User: My starting design is a nanobody against a ribonuclease inhibitor from Bacteroidota.

Target: MKINKETKALTIQGDLITDIHSFYQQINCLFMHQEDWRIGDSLDALEDLLYGNYGILKLHNGIELIWKNHQSSANALGLELTRNYYLKKIEPGSRFNKPFFKQQLAELEAGRGLTYFDKIVEIIRSHENVQLYLV

Nanobody: DVQLVESGGGVVQPGGSLRLSCVASGYIFSLLWLGWYRQAPGKEREKVAHINTDLRAYYADSAKGRFTISRDESKNTVYLQMNSLRPEDTAAYYCRALEVLGVGDYWGQGTLVTVSS

Backbone model:
Amino acid sequence: MKINKETKALTIQGDLITDIHSFYQQINCLFMHQEDWRIGDSLDALEDLLYGNYGILKLHNGIELIWKNHQSSANALGLELTRNYYLKKIEPGSRFNKPFFKQQLAELEAGRGLTYFDKIVEIIRSHENVQLYLV
Amino acid sequence: DVQLVESGGGVVQPGGSLRLSCVASGYIFSLLWLGWYRQAPGKEREKVAHINTDLRAYYADSAKGRFTISRDESKNTVYLQMNSLRPEDTAAYYCRALEVLGVGDYWGQGTLVTVSS
């Protein structure tokens, strides 16, 4: 059987994304249905997925990723959710780069920072095998 | 509006090292996604490494273990430290920047790296 590696379109239902977990549920549904495992709820896991060594990206030369109702997702993964994300990174006992995340939190509070949604978009746009459309 | 100026290329013997620099201007540096690409004669341009705004670095298989990408916010500069260079690393190396809060996608003019005895 020949595998067709032409471009495939996938759709994120943005109005169904209410938190970090619900975003990764859609990603797993869209990209990992042929695998017997799932990626975790992290930006690192998303980056690793987009390298294309497993999941649907292993089977296609490229993916058109259509993010419908993206503003609803942006609001849900917006300022408040991102503030809590950074707070977890800097809490006592954390092994993350605390000075870096403290600065990120300060920029966010000043209205100049990246939300979790913005970070997802940055990651997706950094991978040439995926073309992102925000609709 | 983003301008990217690469430097640090040159001729080096196999096993040698070079450090490439790319100075970015025209956008808030901390909001730029940054990458290094290369194109050898007769070949397509390929990604070598990238570093995002939260300092996650990613490397092509050919670069892993030998190359390190980094960024210095105080100098608006992204670096590619290339160690253990091989003749197959000979290429023009290009800096790329993406505006994270915008749509800009910019390329530098390139700096030539030649690895030869």

How does it sit on the target?

Advisor: Every structure and outcome here is a model's prediction rather than an experimental finding. Numbering is sequential along each chain, with no antibody scheme.

In the binder's CDR2, T53 hydrogen-bonds to target E122, while D54 and R56 form salt bridges with target K119 and D44. Binder L31 in CDR1 and V100 and L101 in CDR3 gather around target L114. Framework residues Y37 and K47 join R96 of CDR3 at target E128.

User: What does N52F+D54G+L55I+R56Y do?

Advisor: It ranks far worse than the start, which remains the baseline. No reliable pose emerges. These CDR2 substitutions remove the charges paired with target K119 and D44 and add a bulky ring near E122, any of which could contribute.

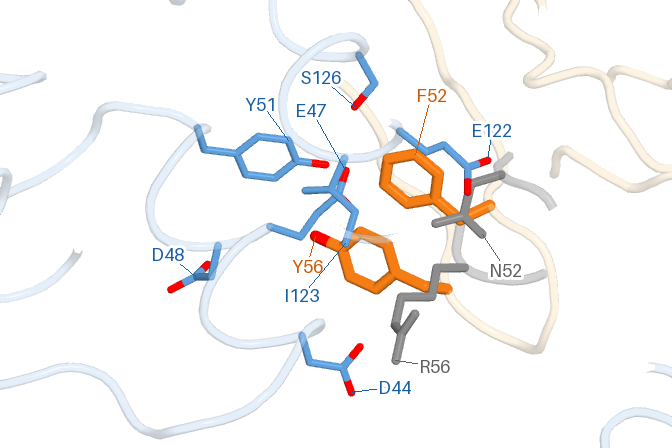
R56Y and N52F laid onto the earlier pose near target D44, E47 and E122, with old side chains gray, new ones orange and target residues blue. Throughout, dashed lines are the polar contacts of just the one model drawn; the text counts only contacts that most of the models share.

User: And L55E+Y59R+L101M?

Advisor: Predicted affinity falls. Binder E55 still rests against target F100, but position 59 loses its backbone hydrogen bond to target Y51. M101 keeps target L114 and gives up D118, while binder L31 leaves L114. The cost may be spread across these losses.

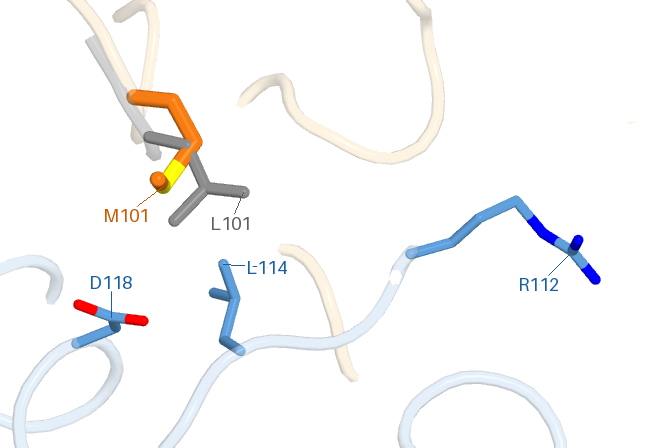
L101M beside target R112, L114 and D118.

User: How about N52S+Y58G+L101N?

Advisor: This scores below the baseline. Glycine removes the ring that lies against target E47 and Y51, S52 only grazes target E122, and N101 hardly reaches target L114 and D118. Binder D54 also sits near the like charge of E122. Thinner packing is a plausible cause.

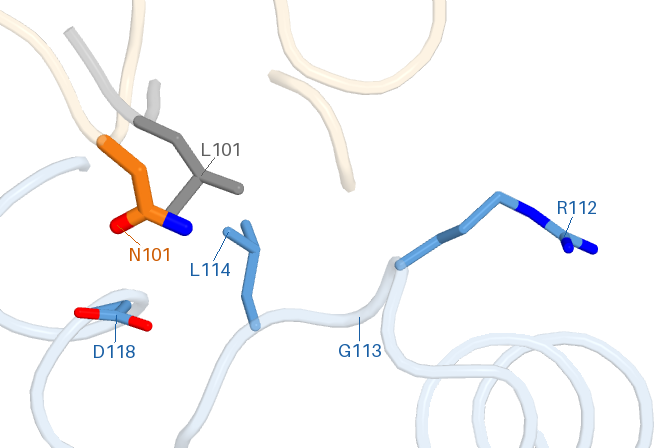
L101N near target G113, L114 and D118.

User: What about R96T alone?

Advisor: It comes out far behind in the prediction. Binder R96 forms a salt bridge with target E128, which a short, neutral threonine cannot replace, and the design has no dependable placement. As the only substitution, it shows that this arginine matters, probably through that charge pair.

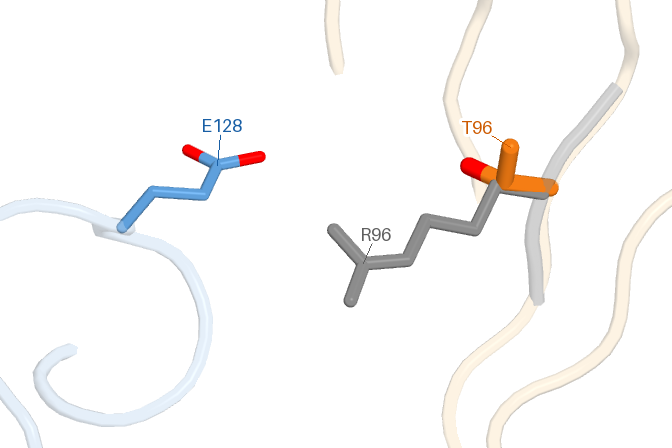
R96T laid onto the earlier pose beside target E128.

User: How does N52T+D54E+R56T fare?

Advisor: Far worse than the baseline, with no convincing pose. T56 cannot keep the salt bridge to target D44, and E54 holds its charge on a longer arm that may fit target K119 poorly. Neither effect can be separated from that of N52T.

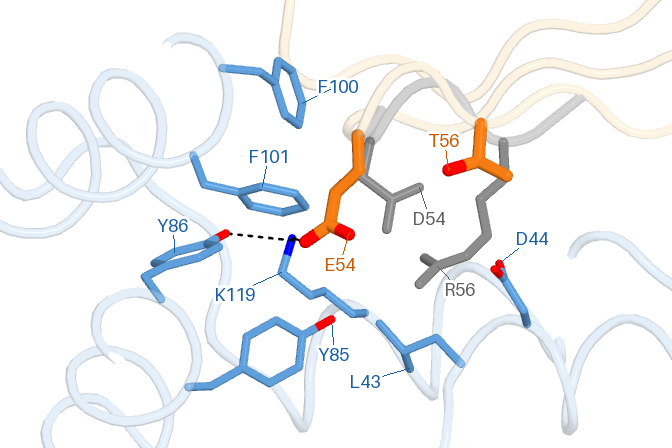
D54E and R56T with target D44, F100 and K119.

User: What happens with L101K?

Advisor: Predicted affinity rises, and this design becomes the baseline. The CDR3 leucine lies against target L114 and D118. Lysine keeps the L114 contact and adds a hydrogen bond to the backbone of target G113. It likely suits this spot because it offers both a greasy stem and a polar tip.

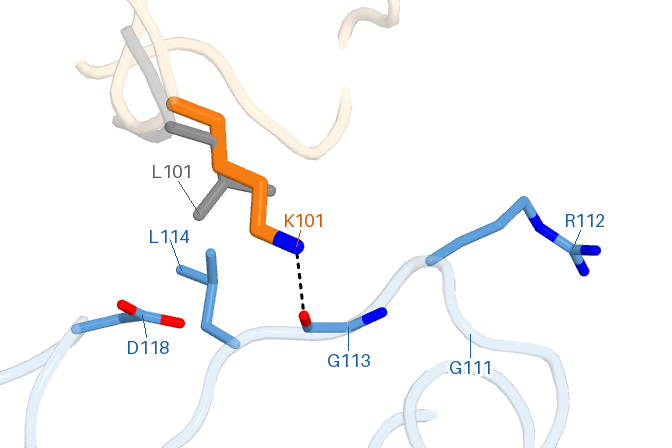
L101K among target G113, L114 and D118.

User: With K101 in place, what does T53S+D54S+L55R+Y58N give?

Advisor: A design that scores far below the baseline and cannot be placed reliably. It sheds the threonine methyl near target L114, the acid paired with target K119 and the ring against target Y51. R55 might also repel K119, though the individual effects are unresolved.

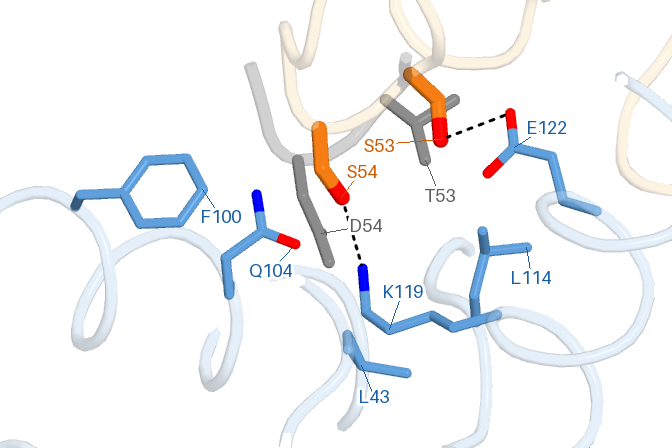
T53S and D54S near target L114, K119 and E122.

User: And D54V+R56L+Y58I?

Advisor: Predicted affinity falls steeply, and the binding mode is uncertain. Hydrophobic side chains replace the binder's partners for target K119, D44 and E47. They cannot form salt bridges, so they probably compensate poorly for displacing water from this charged surface.

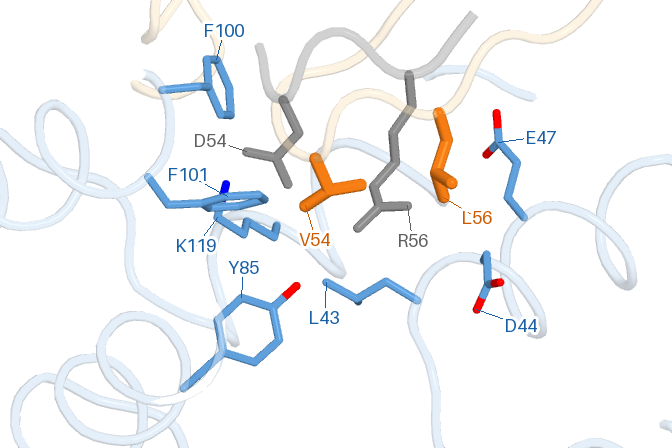
D54V and R56L with target D44, E47 and K119.

User: What about W33N+N52V+Y58W+V100W?

Advisor: It ranks far worse. The binder loses its CDR1 ring against target S126, changes a neighbor of E122, and gains bulk where it meets target Y51 and L114. Both a gap and crowding are conceivable, but there is no trustworthy pose to check.

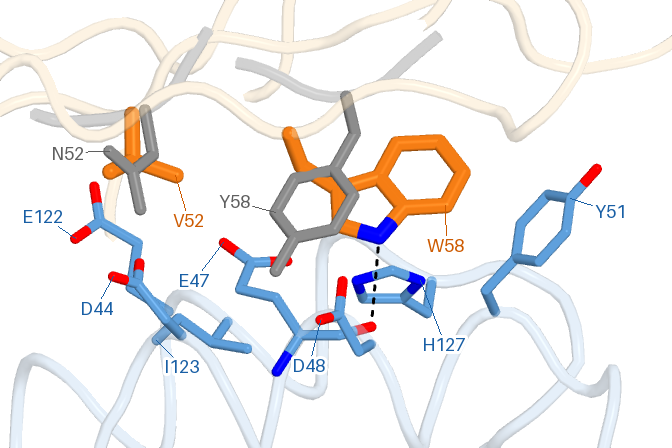
Y58W and N52V near target E47, Y51 and E122.

User: Does Y59W change anything?

Advisor: It ranks about level with the baseline and is not kept. Binder Y59 only brushes target Y51 by now, and tryptophan finds no lasting contact. Elsewhere, binder H50 gains packing with target S126 while binder Y58 loses it with target E47.

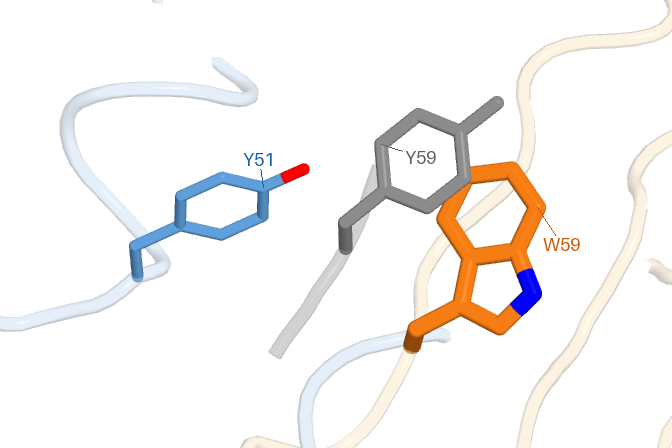
Y59W with target Y51.

User: How does L31E+T53I+R56K do?

Advisor: The prediction puts it far behind, without a settled pose. Isoleucine lacks the hydroxyl that binder T53 offers target E122, and E31 puts a charge where leucine meets target L114. K56 preserves the positive charge facing target D44, making it chemically the mildest of the three.

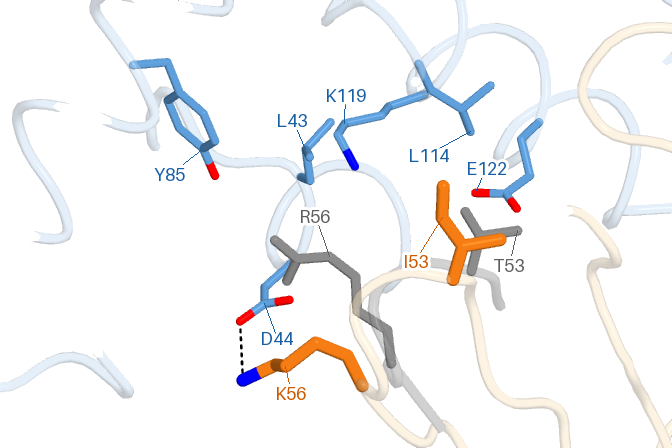
T53I and R56K with target D44, L114 and E122.

User: And T53R+Y58W+Y59W+V100W?

Advisor: This scores far below the baseline, and no clear pose appears. Binder T53 fits against target L114 and bonds to E122 through both backbone and side chain. A long arginine may disrupt that fit, and the tryptophans add further bulk.

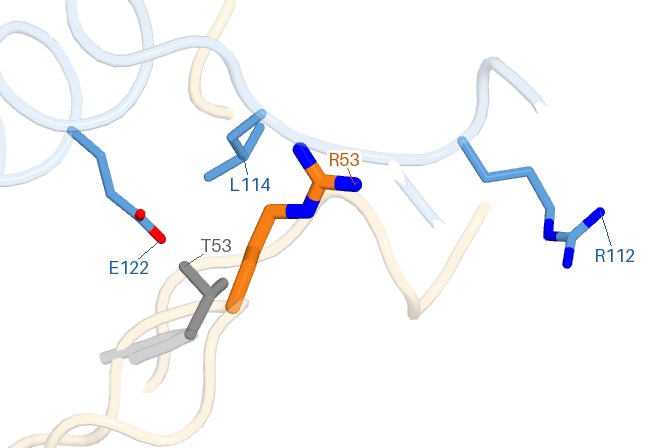
T53R beside target R112, L114 and E122.

User: What does T53S+D54T+Y59L do?

Advisor: Predicted affinity falls sharply, leaving the placement in doubt. Serine retains a hydroxyl for target E122 but has less surface to pack with, and T54 cannot form the salt bridge to target K119. Since binder position 59 makes little contact, those two are the likelier causes.

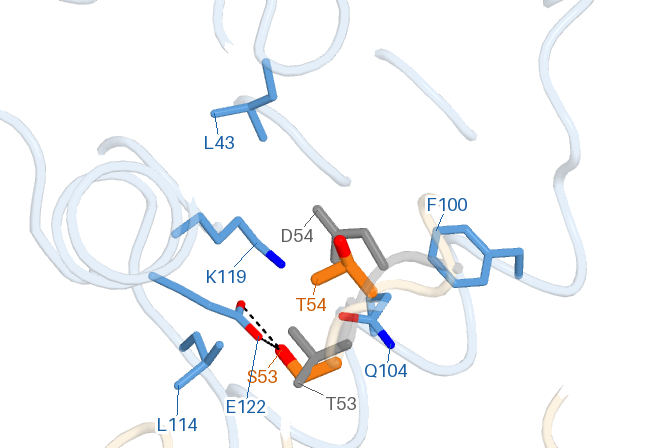
T53S and D54T near target L114, K119 and E122.

User: What about Y59F?

Advisor: Predicted affinity is essentially unchanged, so Y59 stays. Phenylalanine skims target Y51 just as tyrosine does, suggesting the hydroxyl adds little. Neighboring binder Y58 trades contact with target E47 for H127.

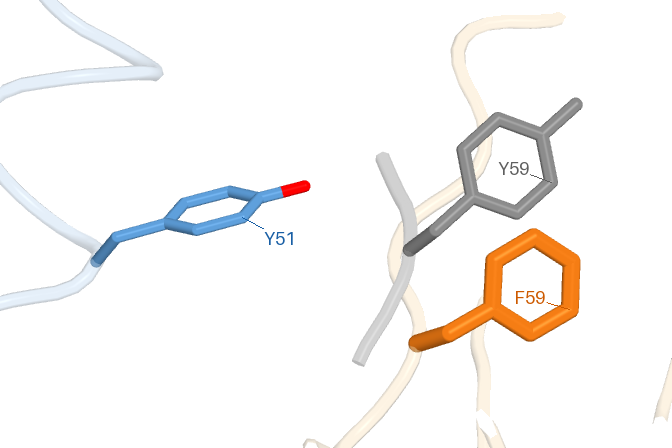
Y59F with target Y51.

User: How does N52T+Y58R+V100I compare?

Advisor: It comes out ahead, and all three substitutions enter the baseline. Binder R58 keeps tyrosine's packing against target E47 and Y51 and adds salt bridges to E47 and D48. T52 still meets target E122, and I100 still meets target L114 and E122.

Elsewhere, binder W33 gains a hydrogen bond to target S126 and K101 a salt bridge to target D118, although binder D54 nears the like-charged E122. Matching the acidic patch with arginine is an attractive explanation, but no design isolates it.

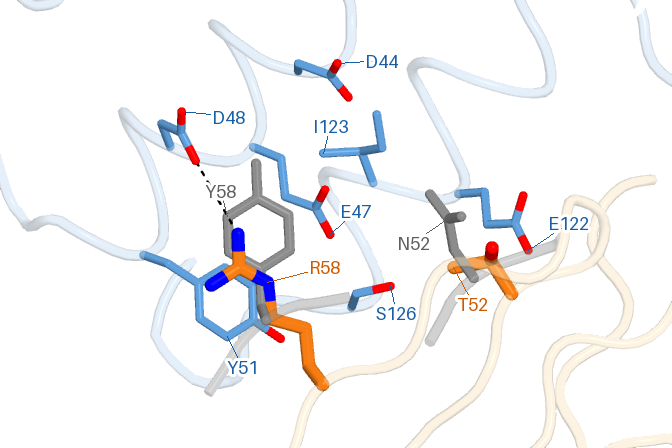
Y58R and N52T with target E47, D48, Y51 and E122.

User: And L34M+L55G+A57I+V103G?

Advisor: This ranks better and is carried forward whole. Binder positions 34, 55 and 57 have no stable target contact before or after, and G103 only edges up to target R125. However, binder L31 now packs against target R112 and G113, and L98 against R125. The benefit may be indirect, through loop shape.

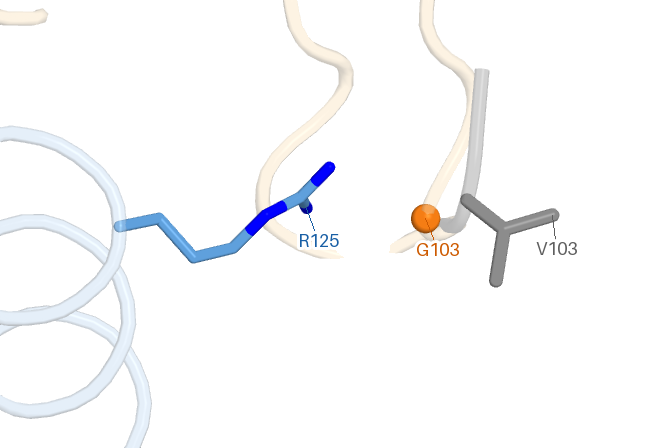
V103G near target R125.

User: What comes of I28P+R56K+G102R?

Advisor: It scores above the baseline and replaces it. Binder K56 bridges to target D44 and E47, as arginine does in the preceding design. Positions 28 and 102 make no persistent target contact in either, and binder L31 loses its hold on target L114. The contacts don't explain this gain.

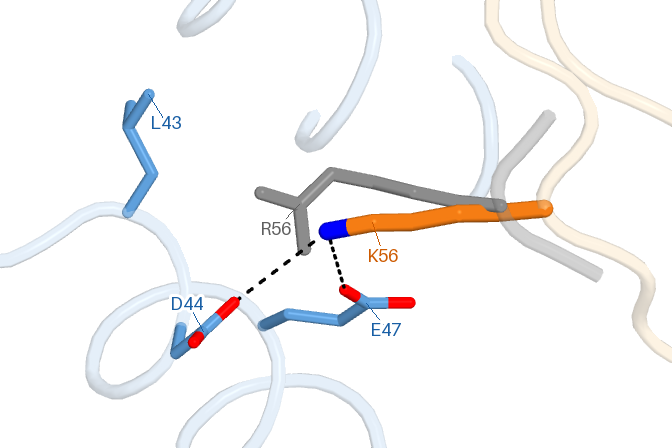
R56K beside target L43, D44 and E47.

User: How about D54A+R58Q+L98Y?

Advisor: It ranks far worse, with no credible pose, so the baseline stands. Alanine and glutamine remove the charges paired with target K119 and E47, while tyrosine enlarges the side chain lying against target R125. Lost charge pairing is a reasonable suspect.

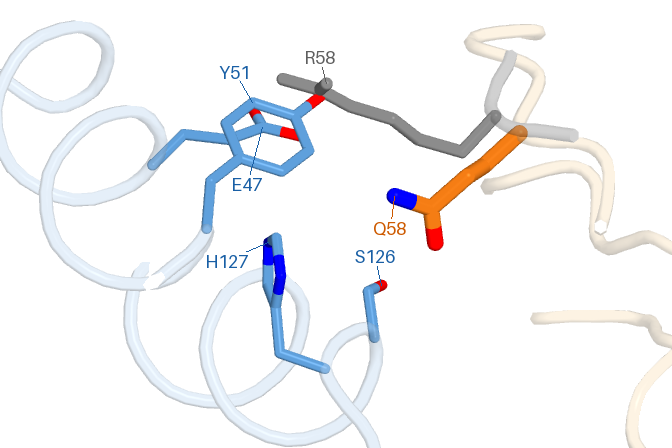
R58Q with target E47, Y51, S126 and H127.

User: Which design is best overall?

Advisor: The one carrying I28P+L34M+N52T+L55G+R56K+A57I+Y58R+V100I+L101K+G102R+V103G. It ranks far better than the start, and its interface is predicted with confidence.

Sequence: DVQLVESGGGVVQPGGSLRLSCVASGYPFSLLWMGWYRQAPGKEREKVAHITTDGKIRYADSAKGRFTISRDESKNTVYLQMNSLRPEDTAAYYCRALEIKRGGDYWGQGTLVTVSS

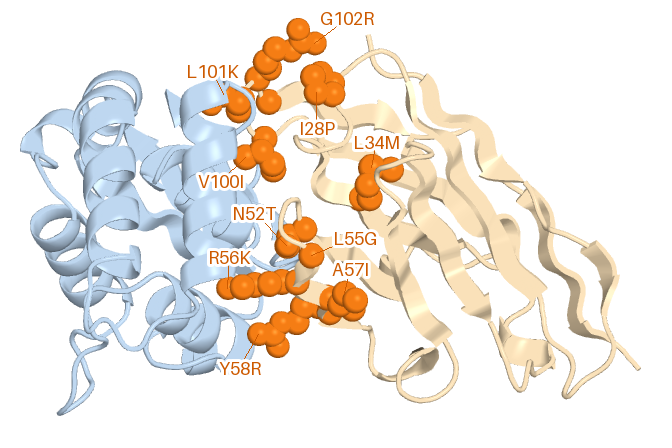
The whole final complex, with the target pale blue, the binder pale orange and side chains that differ from the start as orange spheres.

User: What does this target want from a binder?

Advisor: The predictions favor positive side chains facing its acids: binder K56 at target D44 and E47, R58 at E47, and K101 at D118, where it also reaches the G113 backbone. They favor keeping R96, which starts out paired with target E128, an acid that binder Y37 and K47 still hold in the best design. Only L101K and R96T demonstrate an effect as single substitutions.

The favored designs also keep a small hydroxyl-bearing T53 at target E122 and an acidic D54 at target K119. Every design that changes either falls far behind, though always alongside other substitutions. Hydrophobic packing surrounds these polar contacts, with binder I100 on target L114, W33 on E122 and S126, and L98 on R125.

Binder position 59 accepts other aromatic rings without gain. The predictions argue against combinations that strip the charges from CDR2, shrink its packing side chains or introduce several tryptophans at once.